Researcher: How does an antibody grip a surface crowded with carboxylates while also covering the aromatic and aliphatic side chains between them? That is the problem at this site on a HicB-like antitoxin domain-containing protein from Eubacteriales.

The target is: MKFIYPAVFSKTDDGSYQGYFPDLECCYAKGDTLEDAVDDANEAAYNWISLELSEEDCSLPSVSDISDMNLKEGDIVRNISVNIRFYEGWDE

The starting Fv is: VH: QVQLVQSGAEVKKPGASVKVSCKASGYTSTNYSDNWVRQAPRQGLEWMGMIRGKNGSTRYAQKFKDRVTMTRDTSTSTVYMELSSLRSEDTAVYYCARLEWGPEMTVRDYWGQGTLVTVSS VL: DIVMTQTPLSLSVTPGQPASISCRSSESVRLSNRGNQLYWYLHKPGQPPQLLIYLASNRASGVPDRFSGSGSGTDFTLKISRVEAEDVGVYYCMQMLRTPYTFGGGTKVEIK

Predicted complex (target, then binder):
Amino acid sequence: MKFIYPAVFSKTDDGSYQGYFPDLECCYAKGDTLEDAVDDANEAAYNWISLELSEEDCSLPSVSDISDMNLKEGDIVRNISVNIRFYEGWDE
Amino acid sequence: QVQLVQSGAEVKKPGASVKVSCKASGYTSTNYSDNWVRQAPRQGLEWMGMIRGKNGSTRYAQKFKDRVTMTRDTSTSTVYMELSSLRSEDTAVYYCARLEWGPEMTVRDYWGQGTLVTVSS
Amino acid sequence: DIVMTQTPLSLSVTPGQPASISCRSSESVRLSNRGNQLYWYLHKPGQPPQLLIYLASNRASGVPDRFSGSGSGTDFTLKISRVEAEDVGVYYCMQMLRTPYTFGGGTKVEIK
Repeated sequence: MKFIYPAVFSKTDDGSYQGYFPDLECCYAKGDTLEDAVDDANEAAYNWISLELSEEDCSLPSVSDISDMNLKEGDIVRNISVNIRFYEGWDE
Repeated sequence: QVQLVQSGAEVKKPGASVKVSCKASGYTSTNYSDNWVRQAPRQGLEWMGMIRGKNGSTRYAQKFKDRVTMTRDTSTSTVYMELSSLRSEDTAVYYCARLEWGPEMTVRDYWGQGTLVTVSS
Repeated sequence: DIVMTQTPLSLSVTPGQPASISCRSSESVRLSNRGNQLYWYLHKPGQPPQLLIYLASNRASGVPDRFSGSGSGTDFTLKISRVEAEDVGVYYCMQMLRTPYTFGGGTKVEIK
């Protein structure tokens, strides 16, 4: 099953990248390059969503519109696609 | 800057309910959750549950799930925690705490002043 | 539930000397290779708790640079490079990976 959430990345003073998800509480990412930060964001979102789906009364957040974000010059928005595979025993 | 102001101290008898309010003022975004944390005398901090700013969804610690209800009134920027079937071990200071997340991995943490709830016969 | 174990239970520190507090979780609190859902709070007498460190190693706004956090997975450390009188209180680690969120038992820091 595929889930897509936007992440916002910015370059830090040391030249590395950090990212956050407006819709995923305290789901952060970082990397030495943008590519590394995007990879870290994918892992973080995968685990965040997997943990939320494991709750009996789970409720995934809605997806924010990019126009409602407080973006600064130089911010980079990427849609992070997470593919979660449900095992037979996991669904039961 | 966000400020959280809680309702005043309460004295209750066993079996009663208490409803503590927490009013937020200042800048308000939807990238936050409001958490309720308590501290009984001579004890550590204990998380009770949370309510999300974006949609008002809740998560409760299993220990409290049958007795706690967290609600919000967005028109007054107020969240509420109601604890029912009070017992003497529920005597504690109850805190509301807002956690905000945002750009550049920022996290901001705001706490109310605390509300003493005393449960005695 | 994820159990958070802090050591030591108390510290008595001469002003200007370093202090180190350990926090161990019963299971990994890592959300990603570079993300740990580990938070440090200070609860001073007469005040609500305050956030010191978030995501294991980031100082919250207004926190002096003598505070630093490190660690990953299950083992985390808070260090105070030079303890000052205003640092007195009870320090808690907290995980926010999975509900219920849980605190460590606390470490009382006092000046001798």

Modeller: All structures and outcomes here are computed predictions, untested by experiment. HC and LC mark the antibody's heavy and light chains, and residues without a prefix are the target's. Numbering is sequential along each chain.

Researcher: LC N33 hydrogen-bonds to E43 through its backbone. What does LC N33R do?

Modeller: In the starting design, it ranks far worse. No reliable pose emerges, so contacts cannot explain why.

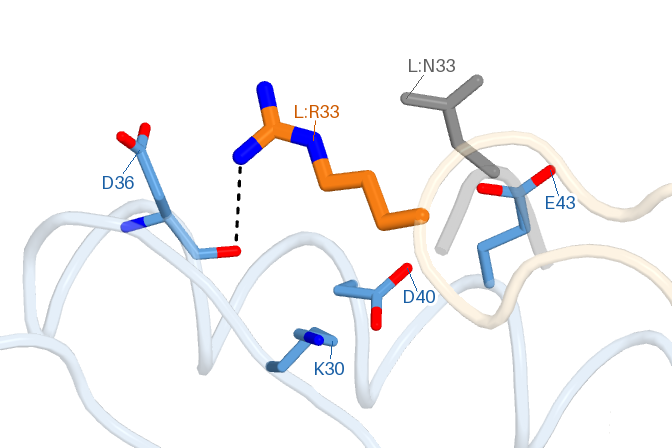
LC N33R near target D40 and E43, with the old side chain gray, the new one orange and target residues blue. Each close-up shows one of several predicted models, with close polar atoms joined by dashes; the discussion ignores those that don't recur across predictions.

Researcher: And LC L31T? The leucine lies against C27, A44, N47 and W48.

Modeller: It is predicted to weaken binding. The pose is uncertain, but threonine may be too short and polar for this largely hydrophobic patch.

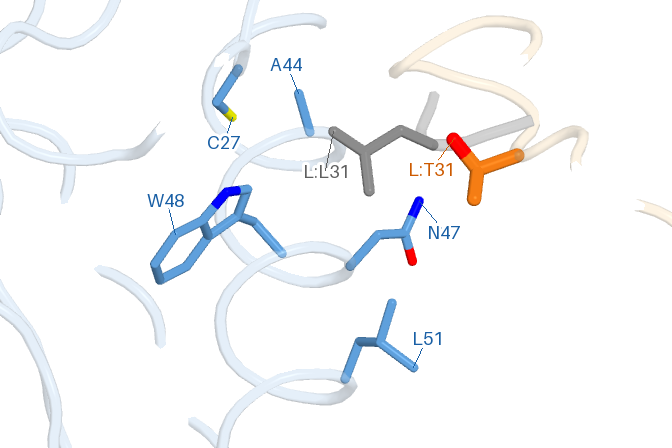
LC L31T beside target C27, A44, N47 and W48.

Researcher: What about HC R52Y + HC R59G + LC S32L + LC R98N? Both HC arginines pair with E52, the serine hydrogen-bonds to D40, and LC R98 grazes L51.

Modeller: This variant ranks far worse and cannot be placed confidently. Removing several polar partners of the target's acids is a plausible cause.

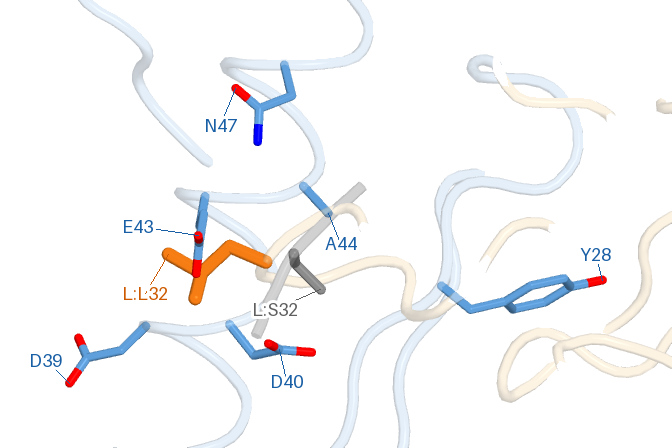
LC S32L laid onto the earlier pose, near target D40, E43 and A44.

Researcher: HC N31 rests on P22. How does HC N31I fare?

Modeller: It is expected to hurt badly. Without a dependable pose the reason is unclear, and the start remains the working design.

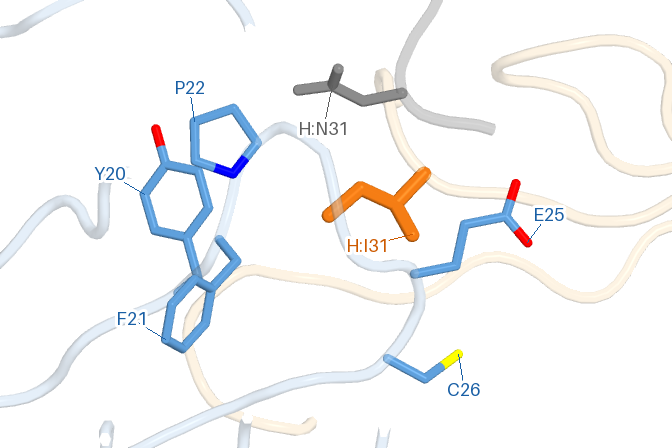
HC N31I near target Y20, P22 and E25.

Researcher: LC G35 has no steady target contact. What happens with LC G35I?

Modeller: The modelled interface improves greatly, making this the working design. Isoleucine lies across Y28, A29 and K30, probably covering strand surface that glycine leaves bare. Elsewhere, HC R52 gains a salt bridge to E25 and LC R98 settles against L51.

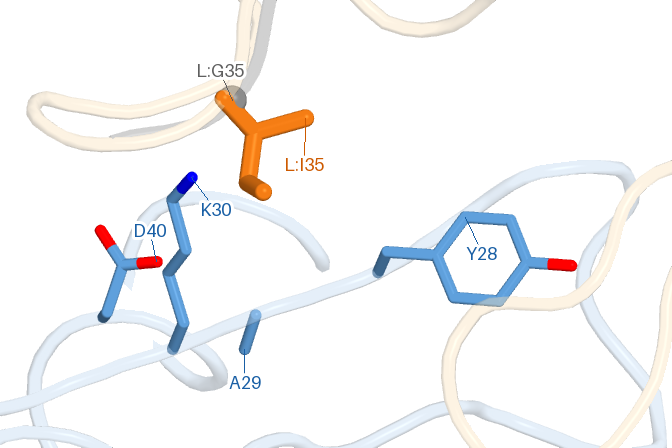
LC G35I beside target Y28, A29 and K30.

Researcher: Consider HC R59L + HC G102F + LC L55G + LC L97I. The arginine meets E52 and E55, the glycine's backbone bonds to Y28, and the leucines touch Y28 and L51, respectively.

Modeller: Together they are predicted to destabilize the complex severely. HC L59 cannot pair with E52, and both LC G55 and HC W101 lose Y28. Those losses may matter most, since HC F102 and LC I97 keep the old contacts.

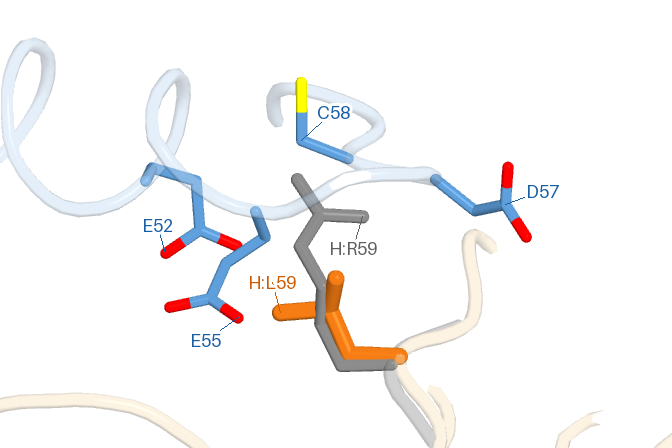
HC R59L near target E52 and E55, with the old binder laid onto the new pose.

Researcher: What of HC R52Y + HC G102N + LC L97W + LC T99P? The arginine bridges E25 and E52, while the others contact Y28, L51 and E55, in that order.

Modeller: The modelled interface deteriorates sharply. Tyrosine touches E25 but forms neither salt bridge, and proline gives up the hydrogen bond to E55. Tryptophan's added contact with N47 apparently cannot compensate.

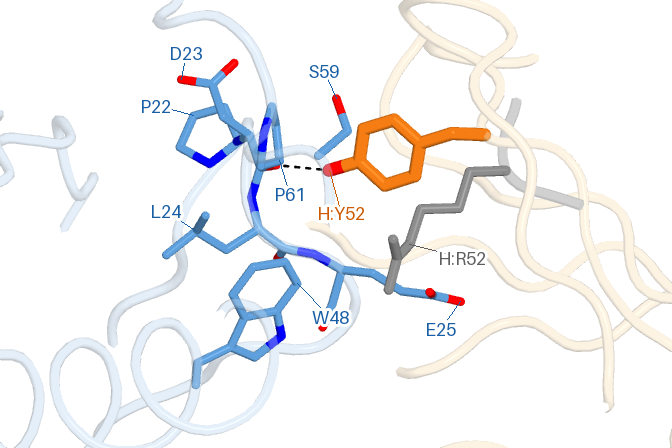
HC R52Y near target E25, W48 and S59.

Researcher: And HC M50G + HC N55L + LC L31F + LC I35L? The HC residues skim E25 and S59, LC L31 occupies the patch around A44, and LC I35 covers the strand.

Modeller: That ranks far worse. HC L55 reaches S62, but HC G50 has no steady contact, phenylalanine trades C27 and A44 for L51, and LC L35 only brushes Y28. This suggests that shape matters as well as hydrophobicity.

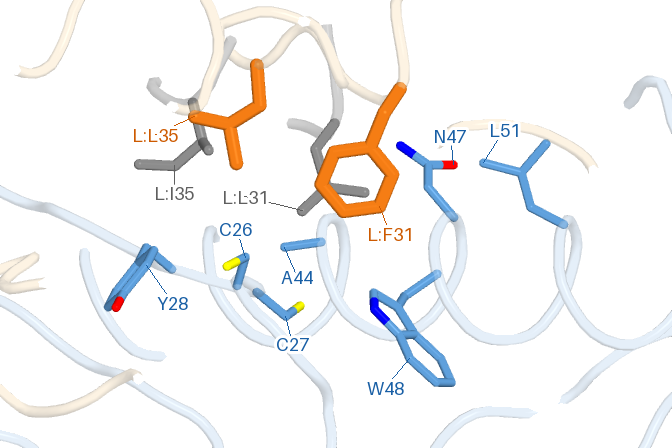
LC L31F + LC I35L near target Y28, N47, W48 and L51.

Researcher: With LC I35 present, LC N33 still bonds to E43 through its backbone. What does LC N33R do here?

Modeller: It is predicted to strengthen binding and joins the working design. The contact is unchanged, though positive charge may suit the acidic helix once LC I35 steadies the loop. The same change ranks far worse in the starting design, so context matters.

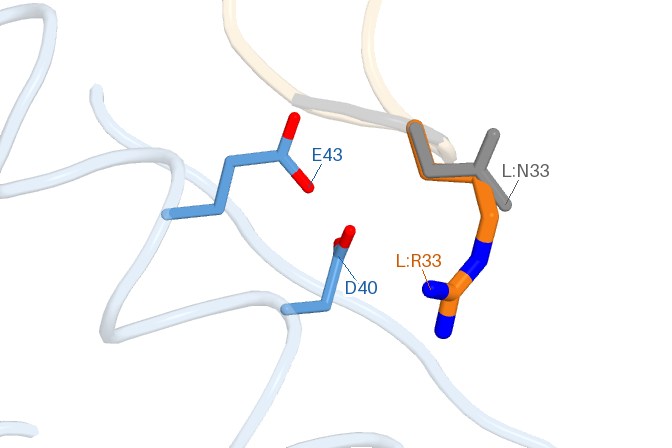
LC N33R beside target D40 and E43.

Researcher: HC T30 makes no lasting contact. How about HC T30P?

Modeller: The ranking is essentially unchanged, so the working design keeps threonine. Proline also stays off the target, although HC R59 gains a salt bridge to D57.

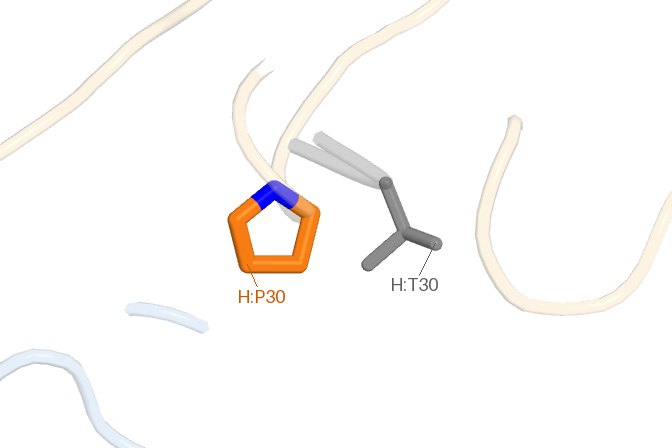
HC T30P, with no target residue close enough to draw.

Researcher: Take HC R59N + HC T106F + LC L31F + LC L55Y. HC R59 pairs with E52, LC L31 sits by W48, and the other two contact Y28.

Modeller: The set is expected to hurt greatly, and its pose is unresolved. Lost charge or crowding by three new rings could be responsible.

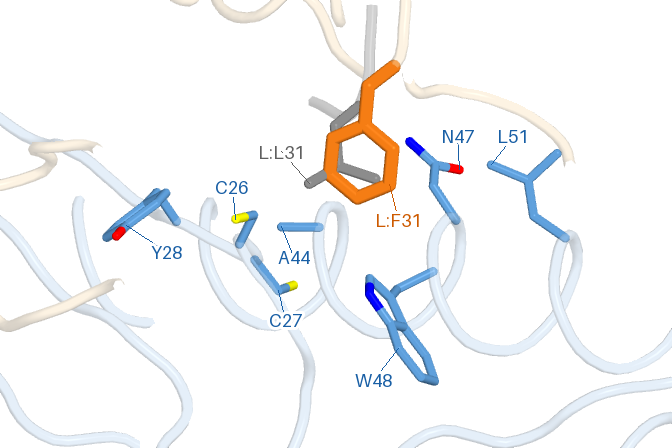
LC L31F near target C27, A44, W48 and L51.

Researcher: How does HC R59S + HC G102N + LC L31F + LC R98K compare? The old residues' partners include E52, Y28, W48 and L51, respectively.

Modeller: It ranks far worse, with no trustworthy pose. HC R59 replacement and LC L31F recur as suspects, but neither is isolated.

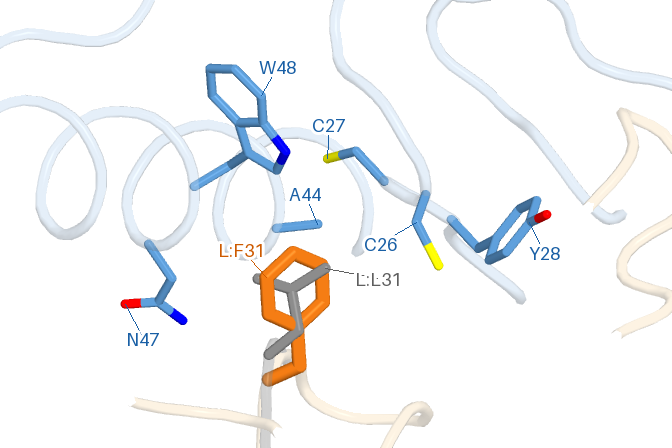
LC L31F near target C27, N47 and W48.

Researcher: And HC R52Y + HC W101Y + HC G102R + LC S32D? The tryptophan bonds to F21's backbone and touches L24, E25, C26 and Y28. The others engage E52, Y28 and D40.

Modeller: Predicted binding weakens drastically. The geometry is uncertain, but tyrosine may not replace the indole's broad contact, and aspartate could repel D40.

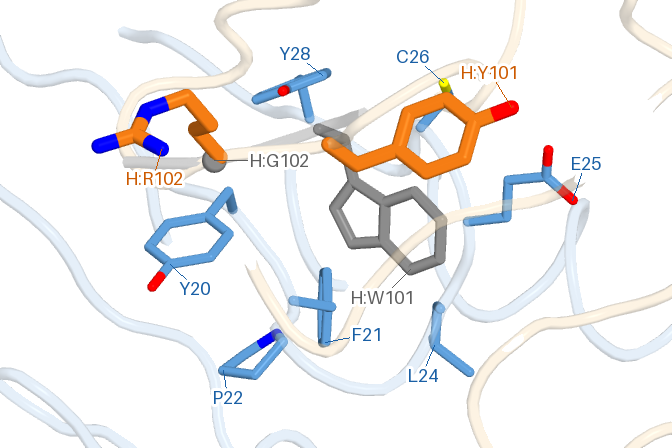
HC W101Y + HC G102R laid onto the earlier pose, near target F21, E25 and Y28.

Researcher: What about HC R59D + HC L99Y + LC S32N + LC R33F? These positions contact E52, C26, D40 and E43, respectively.

Modeller: They are predicted to destabilize the complex greatly, leaving no clear pose. Removing two positive charges and adding a negative one probably suits this acidic surface poorly.

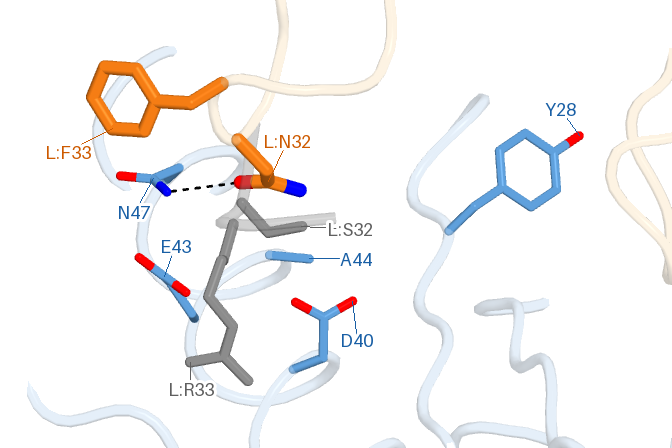
LC S32N + LC R33F near target D40, E43 and A44.

Researcher: Consider HC R59F + LC R34K + LC Q37I + LC Y101V. The arginines pair with E52 and D32, glutamine bonds to C26's backbone, and tyrosine grazes E25.

Modeller: The modelled interface deteriorates markedly. Both salt bridges and the glutamine's hydrogen bond disappear. Lysine still touches K30 and D40 but misses D32, perhaps because it is shorter than arginine.

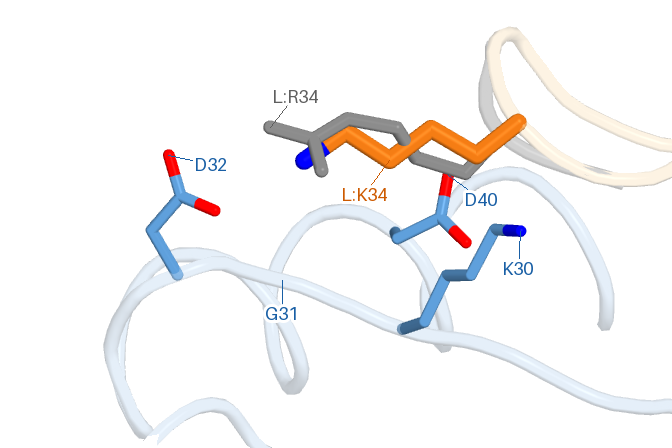
LC R34K beside target K30, D32 and D40.

Researcher: And HC R59T + HC G102D + LC S32T + LC R34Q, where the old residues bond to E52, Y28, D40 and D32?

Modeller: This ranks far worse. HC D102 and LC T32 preserve their hydrogen bonds, but both arginines' salt bridges vanish, and LC R33 loses E43. Electrostatics is again a likely contributor.

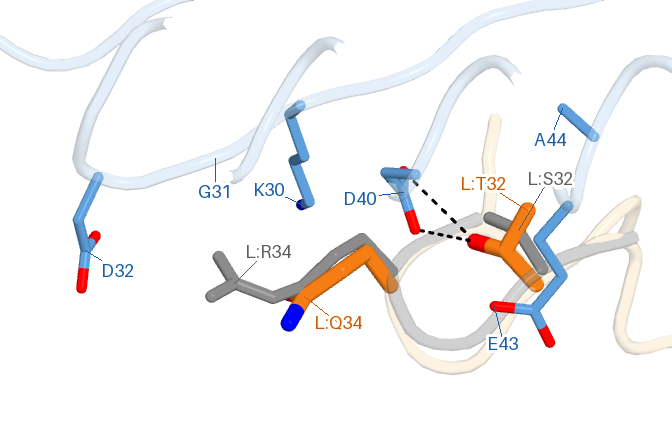
LC S32T + LC R34Q near target D32, D40 and E43.

Researcher: What of HC T30P + HC N55D + HC S57F + LC S57D? HC N55 and HC S57 just brush S59, and the others lack steady contacts.

Modeller: The combination is expected to help and becomes the working design. HC F57 rests on S59, LC D57 forms a salt bridge with K30, HC D55 skims P61, and HC P30 stays clear. HC R52 leaves E52 for S59 and P61, while LC R98 loses L51. The new packing and charge pair may explain the gain, but no single change can take the credit.

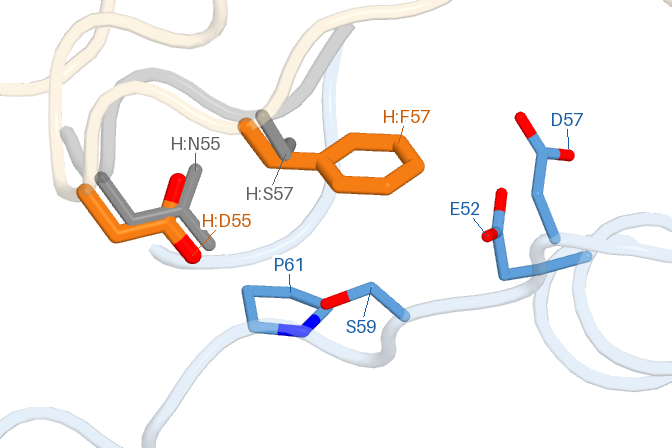
HC S57F + HC N55D near target S59 and P61.

Researcher: Which design ranks best overall?

Modeller: That one, which ranks far better than the start and has a confidently predicted interface. It carries HC T30P + HC N55D + HC S57F + LC N33R + LC G35I + LC S57D.

Its sequence is: VH: QVQLVQSGAEVKKPGASVKVSCKASGYTSPNYSDNWVRQAPRQGLEWMGMIRGKDGFTRYAQKFKDRVTMTRDTSTSTVYMELSSLRSEDTAVYYCARLEWGPEMTVRDYWGQGTLVTVSS VL: DIVMTQTPLSLSVTPGQPASISCRSSESVRLSRRINQLYWYLHKPGQPPQLLIYLADNRASGVPDRFSGSGSGTDFTLKISRVEAEDVGVYYCMQMLRTPYTFGGGTKVEIK

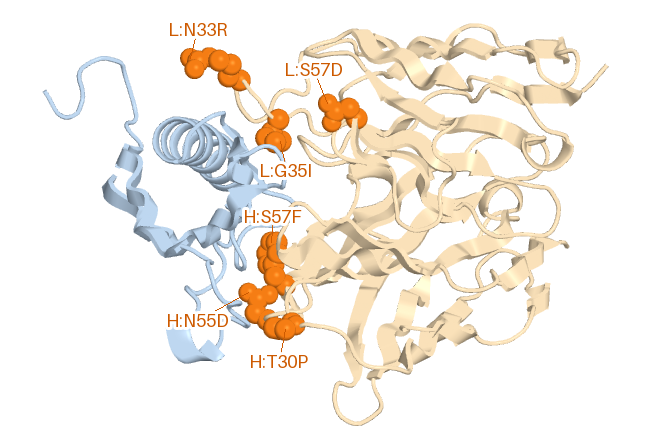
The whole final complex, with the target pale blue, the binder pale orange and side chains that differ from the start as orange spheres.

Researcher: So what does this target want from a binder?

Modeller: The predictions favor closely fitted hydrophobic side chains: isoleucine at LC 35 over the Y28 strand and leucine at LC 31 against the helix. Both preferences rest on single changes, as does asparagine over isoleucine at HC 31. HC W101 spreads across the neighboring loop, while the backbones of HC G102 and HC T106 hold Y28.

Around that center, they favor complementary charge: HC K54 at D23, HC R59 at E52 and D57, LC R34 at D32, and possibly LC D57 at K30. LC S32 and LC Q37 supply hydrogen bonds, and arginine at LC 33 is favored only with LC I35 present.

They disfavor variants that strip away the salt-bridging arginines or put phenylalanine at LC 31, although that evidence comes entirely from combined changes.